A nanobody on the helical face of an MpsC domain-containing protein

The surface covered by this binder is mostly helical, a mixture of small alanines, larger aliphatic side chains and charged residues. It belongs to a Na+-translocating membrane potential-generating system MpsC domain-containing protein from a marine sediment metagenome, and the sequence used may be one domain of it. The binder is a nanobody of 114 residues. All structures and binding effects described here are predicted by computation, not measured in a laboratory.

Target sequence: MRQIKIQLQEPINVPLLHDELKQKYLDFQGLVLRGTELTVLLDGPTAPAEINTTVAQHDHTQENREEIALRLREEALGALETIIATETDPMLVLEARITRIENFLQVRLE

Starting nanobody: QVQLVESGGGLVQAGGSLRLSCAASGSFFRFLLMGWYRQAPGKQRELVAAIIGDTNTEYADSVKGRFTLSRDNAKNTVYLQMNSLKPEDTAVYYCNVFLRRDYWGQGTQVTVSS

In silico complex, binder last:
């Protein structure tokens, strides 16, 4: 198990960087973050320069998969309010109102 | 119940195009969130494109400019036009719909040869 230690100059989004490294490097095994020191764990030949480049290109302001899913869910629920407010087909408005109630009940029961 | 029927996958050479279709059935004519995810072997499922409500379209950075998501409200169908395909686009593509919960299609294989 090889360790590549990188002193961070900017914040990271840990789940996002993990996914970025896992996607690019078959020998990637994990991350350890202690303060501003990032340790990248590898079990193969990937060069430190490649790891440094990927970490330097990381944009911590991008959303990870979980953040994207939550945002899309919230935006979809907001679209129900737009349909109820603006749609002229009474059957579509009724279905939107029913769906809003069902989503509200589902959230409370979870 | 929402039922999803996916079509349009297959084998294509790099630089080529494919058009995926996902027909959804159910009691709601306008889907709140509908889109496509993909999963390559050994990788996690990732968002490709989603349409939220009528007009808000989201794309993964890796496909912007090459893929176009569109919908046909009369048929309750969403389409993914995939142009300038790369071997890296090889994956199983899954249709996803959110109404009260997530519904997923069974997936369609897209293979891009170099």
């Amino acid at each position: 198990m090889r360790q590549i230690k990188i002193q961070l100059q900017e914040p990271i989004n840990v789940p996002l960087l993990h996914d970025e490294l896992k996607q690019k490097y078959l020998d990637f095994q994990g991350l350890v973050l202690r303060g501003t020191e990032l340790t990248v764990l590898l079990d193969g030949p990937t060069a430190p320069a490649e790891i440094n480049t990927t970490v330097a290109q990381h944009d911590h302001t991008q959303e990870n998969r979980e953040e994207i899913a939550l945002r899309l869910r919230e935006e979809a629920l907001g679209a129900l309010e737009t349909i109820i407010a603006t749609e002229t087909d009474p059957m579509l408005v009724l279905e939107a109102r029913i769906t809003r109630i069902e989503n509200f009940l589902q959230v409370r029961l979870e | 119940q929402v039922q999803l029927v996916e079509s349009g996958g297959g084998l294509v050479q790099a630089g080529g195009s494919l058009r995926l279709s996902c027909a959804a059935s159910g009691s709601f004519f306008r889907f709140l969130l509908m889109g496509w995810y993909r999963q390559a072997p050994g990788k996690q499922r990732e968002l490709v494109a989603a349409i939220i409500g009528d007009t808000n379209t989201e794309y993964a950075d890796s496909v912007k400019g090459r893929f176009t998501l569109s919908r046909d409200n009369a048929k309750n169908t969403v389409y993914l036009q995939m142009n300038s395909l790369k071997p890296e686009d090889t994956a199983v593509y899954y249709c996803n719909v959110f109404l009260r919960r997530d519904y997923w299609g069974q997936g369609t294989q897209v293979t891009v040869s170099s």

Numbering runs sequentially along each chain and follows no antibody scheme. Target residues are marked as such, and all others are the binder's. Each step makes substitutions in the working design, the best so far, and is compared with it.

The first step is S27G/L33Q, in CDR1. S27 grazes target E95, and L33 rests against target L72. Predicted affinity decreases, and the starting sequence is kept. The variant has no reliable pose. Placing a polar amide against a leucine may be costly, though the flexibility of glycine could also contribute.

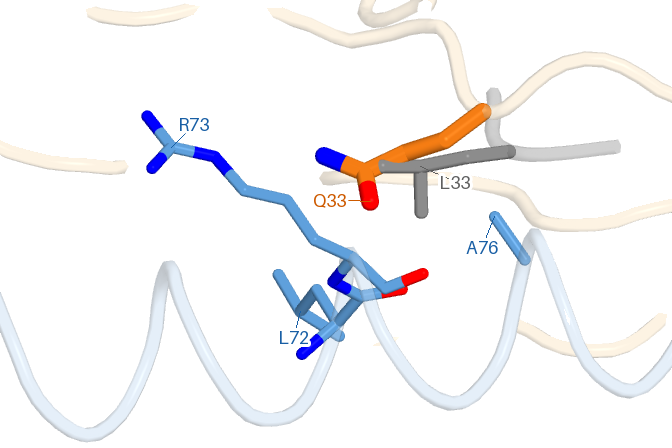
L33Q near target L72, R73 and A76, with the old side chain gray, the new one orange and target residues blue. In every panel, a dashed line is a polar contact in that particular model; the text follows the consensus of the predictions, so the two can differ.

R100Y/D102E alters CDR3, where R100 forms a salt bridge with target E102 and D102 forms one with target R73. The calculation finds little difference, so neither substitution is kept. In a shifted pose, the tyrosine lies against target E102, Q106, V107 and R108, and the new glutamate still pairs with target R73. Broader packing may compensate for the lost arginine salt bridge.

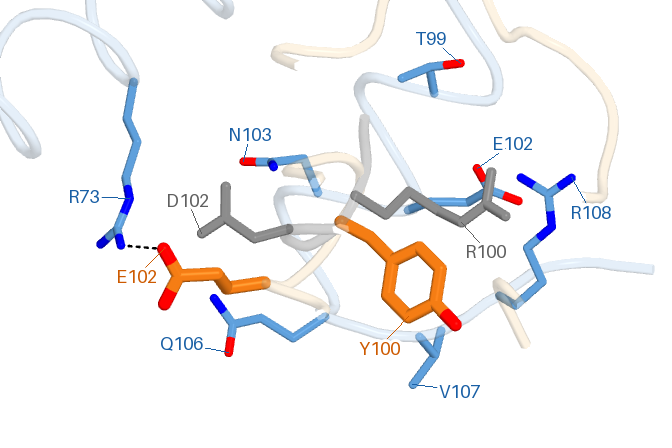
R100Y/D102E with target R73, T99, E102, N103, Q106, V107 and R108.

G53P replaces a CDR2 glycine that has no lasting contact with the target. The variant outperforms its parent in silico by a wide margin and becomes the working design. The proline sits against target A76 and the pose shifts: F31 gains target L80, F28 gains target I98, and L32 leaves target A76 and L80. Proline probably both stiffens the loop and supplies a compact nonpolar surface that suits an alanine.

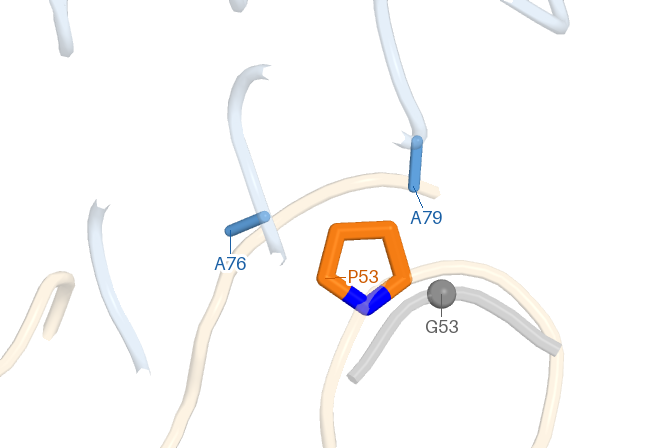
G53P beside target A76 and A79.

Next comes F29N/F31V/F98Y. F29 only brushes target E95, while F31 lies among target L80, I83, E95, A96 and T99, and F98 meets target N103, Q106 and V107. The combination is strongly disfavored by the calculation and is dropped. No dependable pose emerges. Valine is probably too small to cover the patch beneath F31, but the effects of the three changes cannot be separated.

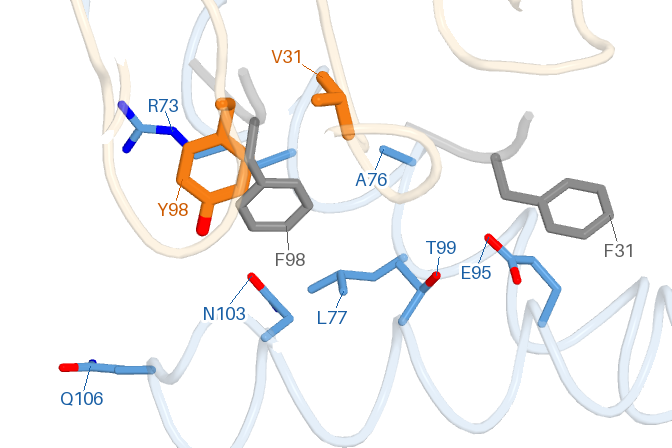
F98Y and F31V with target R73, A76, L77, E95, T99, N103 and Q106.

L33T/I52F/F98R changes each CDR. L33 now touches target R73 and A76, I52 touches target L72, E75 and A76, and F98 sits as before. Predicted affinity decreases sharply, leaving the working design unchanged. Again the binder cannot be placed with confidence. A shorter side chain at 33, a bulkier one at 52 and a charge at 98 could each disturb the packing.

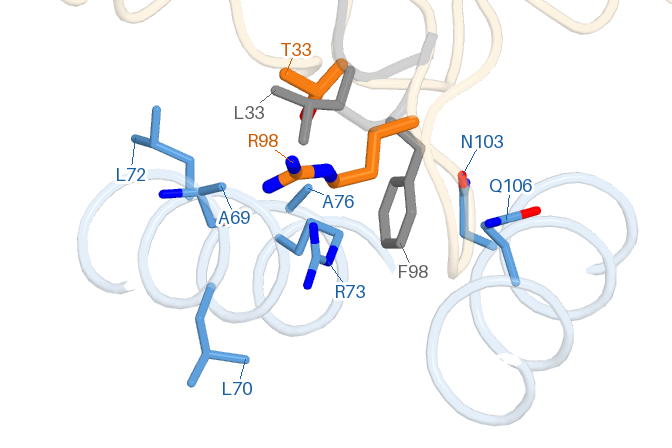
F98R and L33T, laid onto the earlier pose, with target A69, L70, L72, R73, A76, N103 and Q106.

In F29M/L99V, F29 has only its light touch on target E95, whereas L99 contacts target A69 and L72 and makes a backbone hydrogen bond with target R73. This variant is expected to be a much weaker binder and is discarded. M29 finds no stable partner, V99 just reaches target N103, and the shifted pose separates L33 from target A76. Valine's branching close to the backbone may reshape CDR3, although F29M could share the blame.

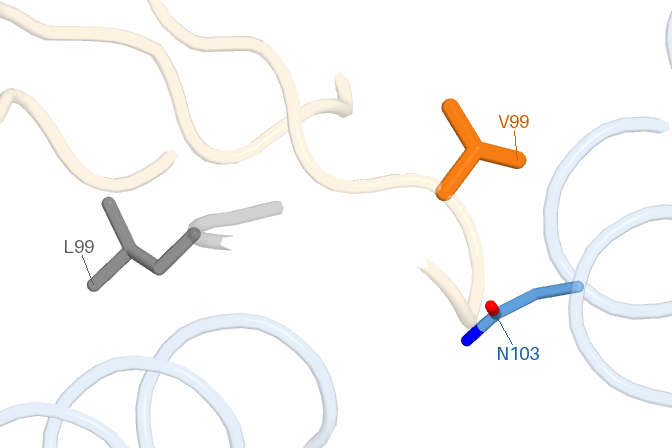
L99V near target N103, with the old binder laid onto the new pose.

L99K then changes the same leucine alone, with its contacts to target A69, L72 and R73. Predicted affinity is essentially unchanged, and leucine stays. The lysine lightly touches target E102 and N103, while D102 regains its salt bridge with target R73. Leucine's own contacts therefore seem replaceable.

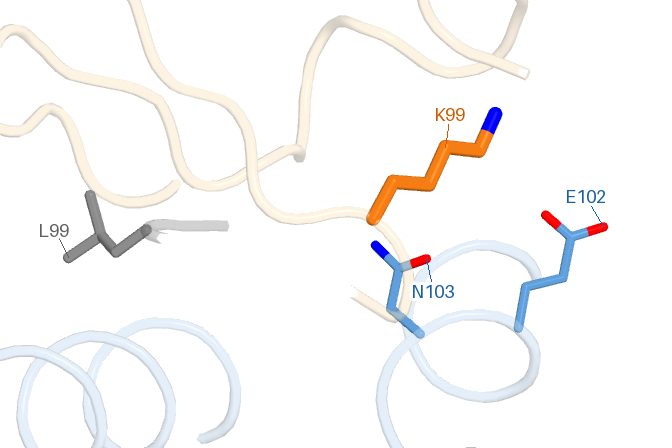
L99K near target E102 and N103, with the old binder laid onto the new pose.

S27D/L32M/D102E involves residues with little contact: S27 skims target E102, L32 skims target T99, and D102 has no steady partner. The set is computed to be unfavorable and is not retained. The new glutamate pairs with target R73, but D27 and M32 make no lasting contact, and a shift pulls F28 from target I98 and L33 from target A76. Repulsion between D27 and target E102 is one possible cause.

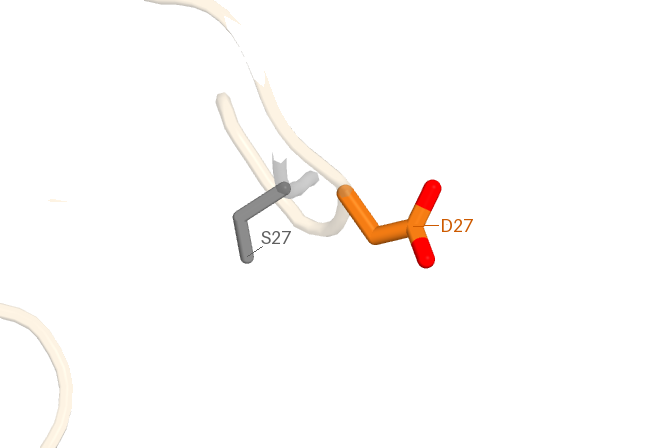
S27D, with the old binder laid onto the new pose and no target residue close enough to draw.

R100G/R101K replaces an arginine lying against target Q106 and another paired with target E66. The result is about neutral in silico and is not carried forward. G100 forms backbone hydrogen bonds with target N103 and Q106, and K101 leans on target Q106. This part of CDR3 appears able to trade side-chain contacts for backbone ones.

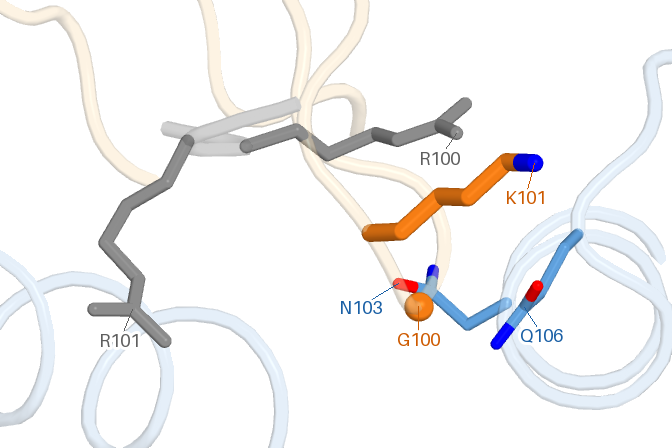
R100G/R101K near target N103 and Q106, with the old binder laid onto the new pose.

L32G removes a side chain that scarcely reaches target T99. The variant underperforms in silico, so leucine remains. Glycine makes no steady contact, and as the pose moves, F28 trades target E95 and I98 for target T99, and R30 loses a backbone hydrogen bond with target E95. Since the leucine touches so little, the cost probably comes from a looser CDR1.

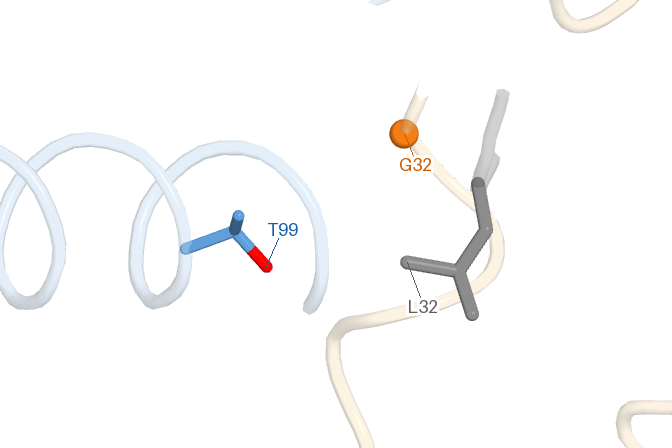
L32G beside target T99.

R30D/F98W follows. R30 lies against target L92 and has that hydrogen bond with target E95, and F98 contacts target N103, Q106 and V107. The pair is disfavored by the calculation and set aside. D30 loses touch with the target, W98 settles on target L72, and P53 leaves target A76. An acid near target E95 may be repelled, or the larger ring may displace the binder.

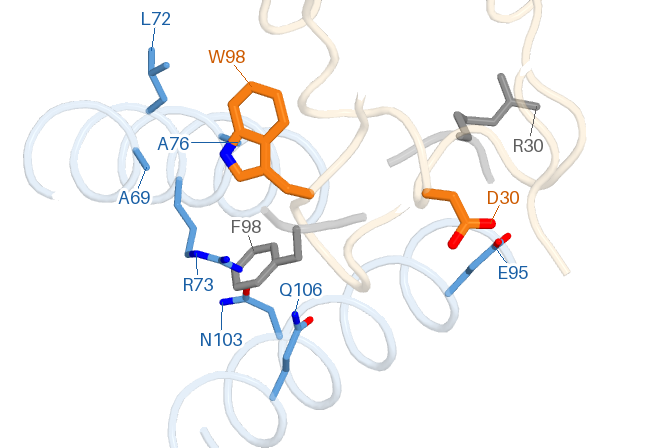
F98W and R30D with target A69, L72, R73, A76, E95, N103 and Q106.

F31Q/L32V changes the phenylalanine on the patch around target L80, I83 and A96, together with the leucine near target T99. Predicted affinity decreases greatly, and both are rejected. The model yields no trustworthy pose. Glutamine is polar and lacks a broad flat face, so it is probably a poor substitute on this largely nonpolar patch, though L32V may contribute.

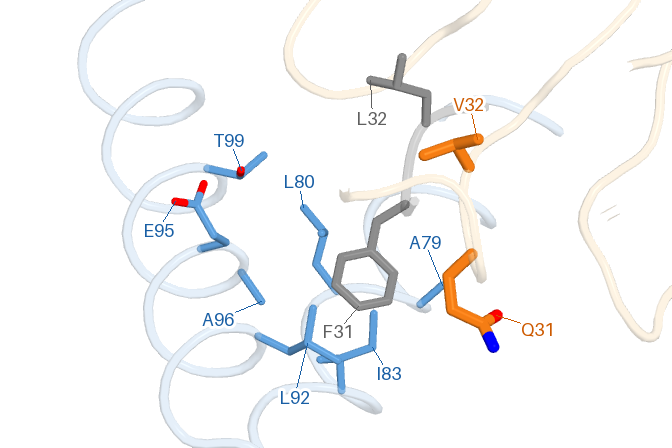
F31Q/L32V with target A79, L80, I83, L92, E95, A96 and T99.

L32S/I52L again changes the leucine near target T99, along with the isoleucine on target L72, E75 and A76. The calculation favors this pair, which joins G53P in the working design. S32 still only grazes target T99, and L52 keeps target E75 and A76. Nearby, P53 and D54 gain target A79, and F31 gains target L92. The loops seem to seat more fully, but neither substitution can be credited alone.

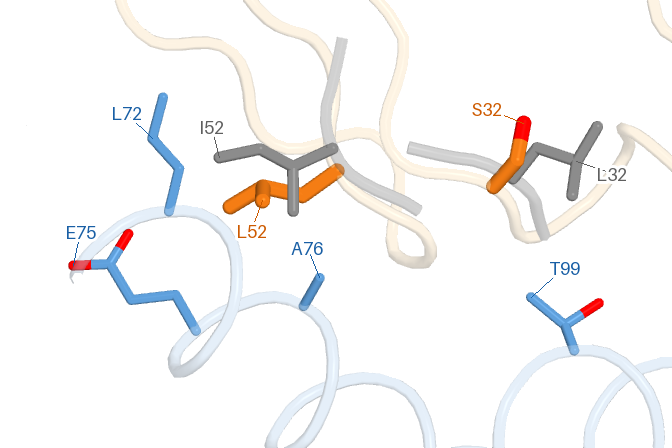
I52L and L32S with target L72, E75, A76 and T99.

In D54L/R100L, D54 starts against target A79 and R100 against target E102. The variant is expected to be a weaker binder and is not adopted. L54 extends to target I83, and L100 meets target L77, N103 and F104. However, F31 loses target L92, L33 loses target A76 and P53 loses target L80. The added nonpolar contacts appear to come at the expense of better-placed ones.

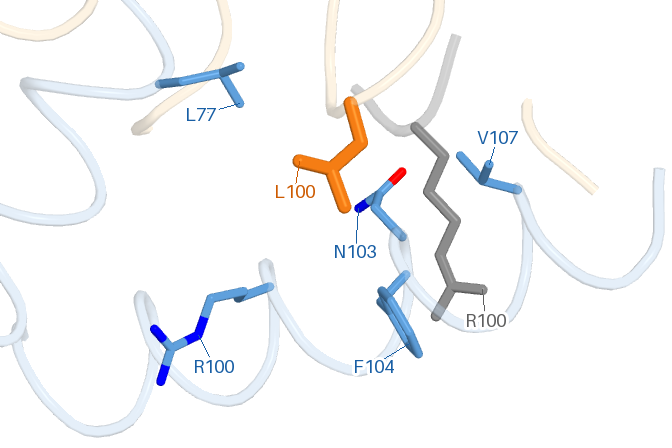
R100L with the target's L77, R100, N103, F104 and V107, the old binder laid onto the new pose.

L99K returns in the current working design, where L99 makes a backbone hydrogen bond with target N103. Predicted affinity again holds level, and leucine is kept. K99 forms a salt bridge with target E102 and lies along target N103, while S27 gains a hydrogen bond to target E102. Such polar contacts may only repay the cost of shedding water.

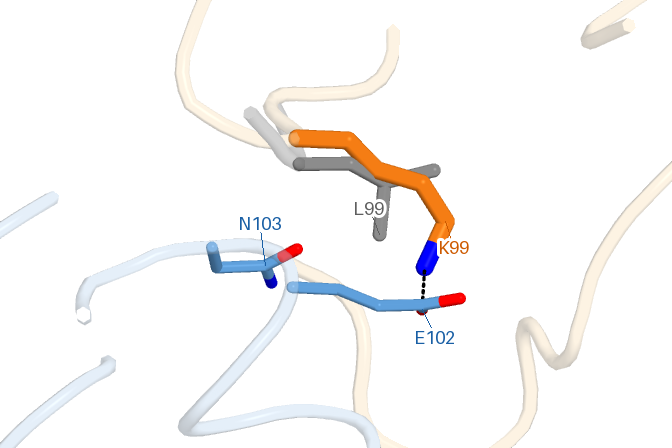
L99K with target E102 and N103.

F31M/P53A replaces two rings. F31 covers target L80, I83, L92, E95 and A96, and P53 covers target A76, A79 and L80. The variant underperforms badly in silico and is abandoned. In the shifted pose, M31 retains only target I83, and A53 has no persistent contact. Both replacements are nonpolar, which suggests that shape and rigidity matter at one or both sites.

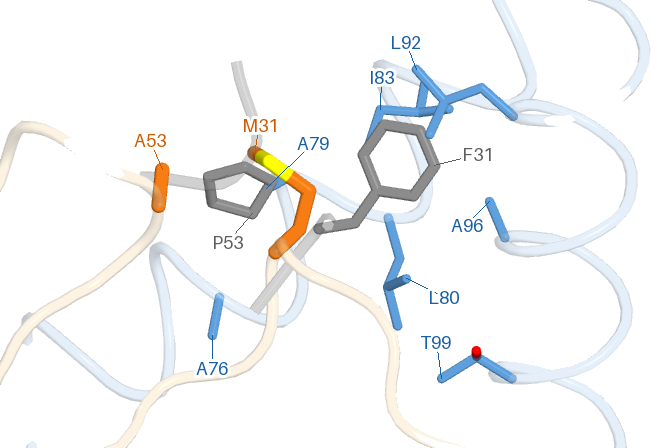
F31M/P53A with target A76, A79, L80, I83, L92, A96 and T99.

F29R alters a residue in marginal contact with target E95. It is computed to be unfavorable, so phenylalanine stays. The arginine reaches target I98 and T99 and forms a salt bridge with target E102, but F28 comes away from target E95 and I98. The new side chain seems to displace a more useful neighbor.

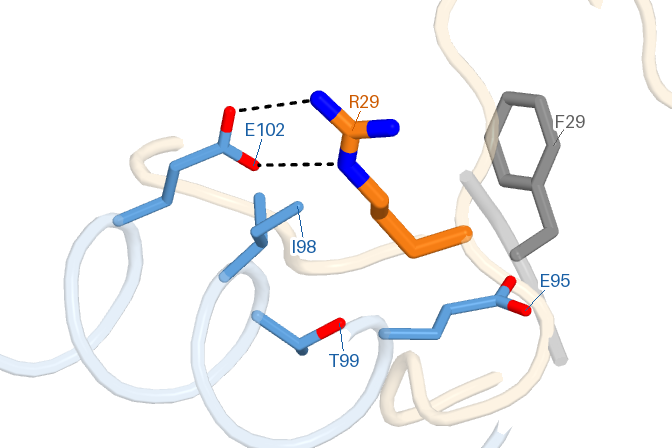
F29R with target E95, I98, T99 and E102.

T55G/E58F/L99K combines changes in CDR2 and CDR3. T55 has no regular contact, and L99 has its backbone hydrogen bond with target N103. E58 pairs with target R71 and touches target L72, but lies near the like charge of target E75. Predicted affinity increases, and all three substitutions enter the working design. G55 remains out of contact, F58 rests on target I68 and L72, and K99 pairs with target E102. Because L99K alone is neutral, the gain probably involves CDR2, where the new ring covers nonpolar surface and removes a repulsion, although T55G may also help.

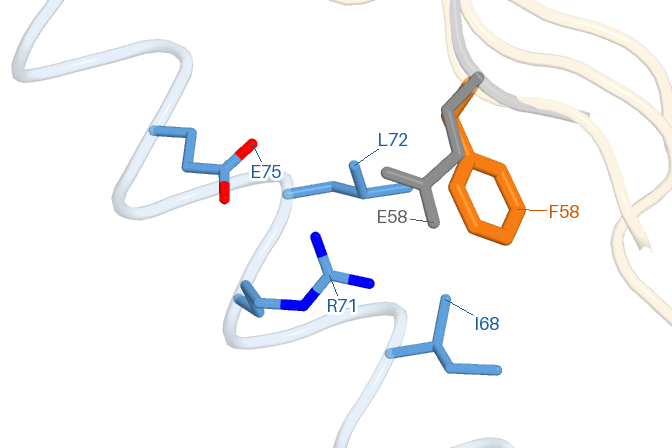
E58F with target I68, R71, L72 and E75.

L33M/P53K/D54L changes L33, on target L72, R73 and A76, P53, on target A76, A79 and L80, and D54, on target A79. The calculation strongly disfavors the set, and it is not kept. The binder adopts a different pose, with M33 on target A76, L80 and T99, and both K53 and L54 near target E95. A long, charged lysine probably cannot occupy the proline's seat, though it is not tested alone.

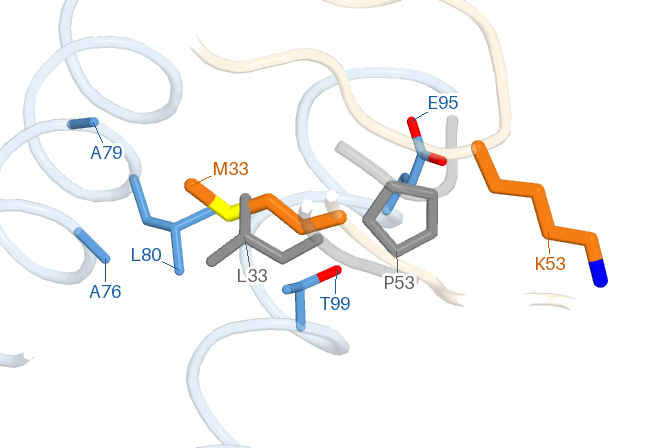
L33M and P53K with target A76, A79, L80, E95 and T99, the old binder laid onto the new pose.

The best design overall carries L32S/I52L/G53P/T55G/E58F/L99K. It has a confidently modelled interface and is expected to be a much stronger binder than the starting nanobody.

Final sequence: QVQLVESGGGLVQAGGSLRLSCAASGSFFRFSLMGWYRQAPGKQRELVAAILPDGNTFYADSVKGRFTLSRDNAKNTVYLQMNSLKPEDTAVYYCNVFKRRDYWGQGTQVTVSS

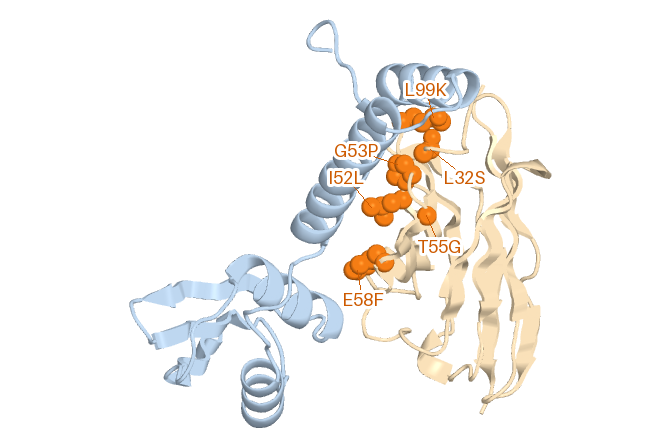
The final complex, with the target pale blue, the binder pale orange and side chains that differ from the start as orange spheres.

The predictions favor well-fitted nonpolar side chains along this target's helices. The clearest case is proline at 53, against target A76, A79 and L80, flanked by leucines at 33 and 52. Phenylalanine appears to suit position 31, over target L80, I83, L92 and A96, as well as 28, at target I98, 58, at target I68 and L72, and 98, at target R73 and F104. Most of these preferences rest on modelled contacts and combined substitutions, so they are less certain than the proline.

Polar partners complete the modelled interface: R30 with target E95, S27 and K99 with target E102, S32 with target N103, D102 with target R73, and framework Q44 with target R65. Positions 99 to 102 accept several changes with little predicted effect. The calculations argue against glycine at 32 and arginine at 29 and, less directly, against acids at 27 or 30 and any of the replacements tried for F31, L33, P53 or F98. Above all, they disfavor gaining a new salt bridge or nonpolar contact at the price of lifting CDR1 or CDR2 off the helices.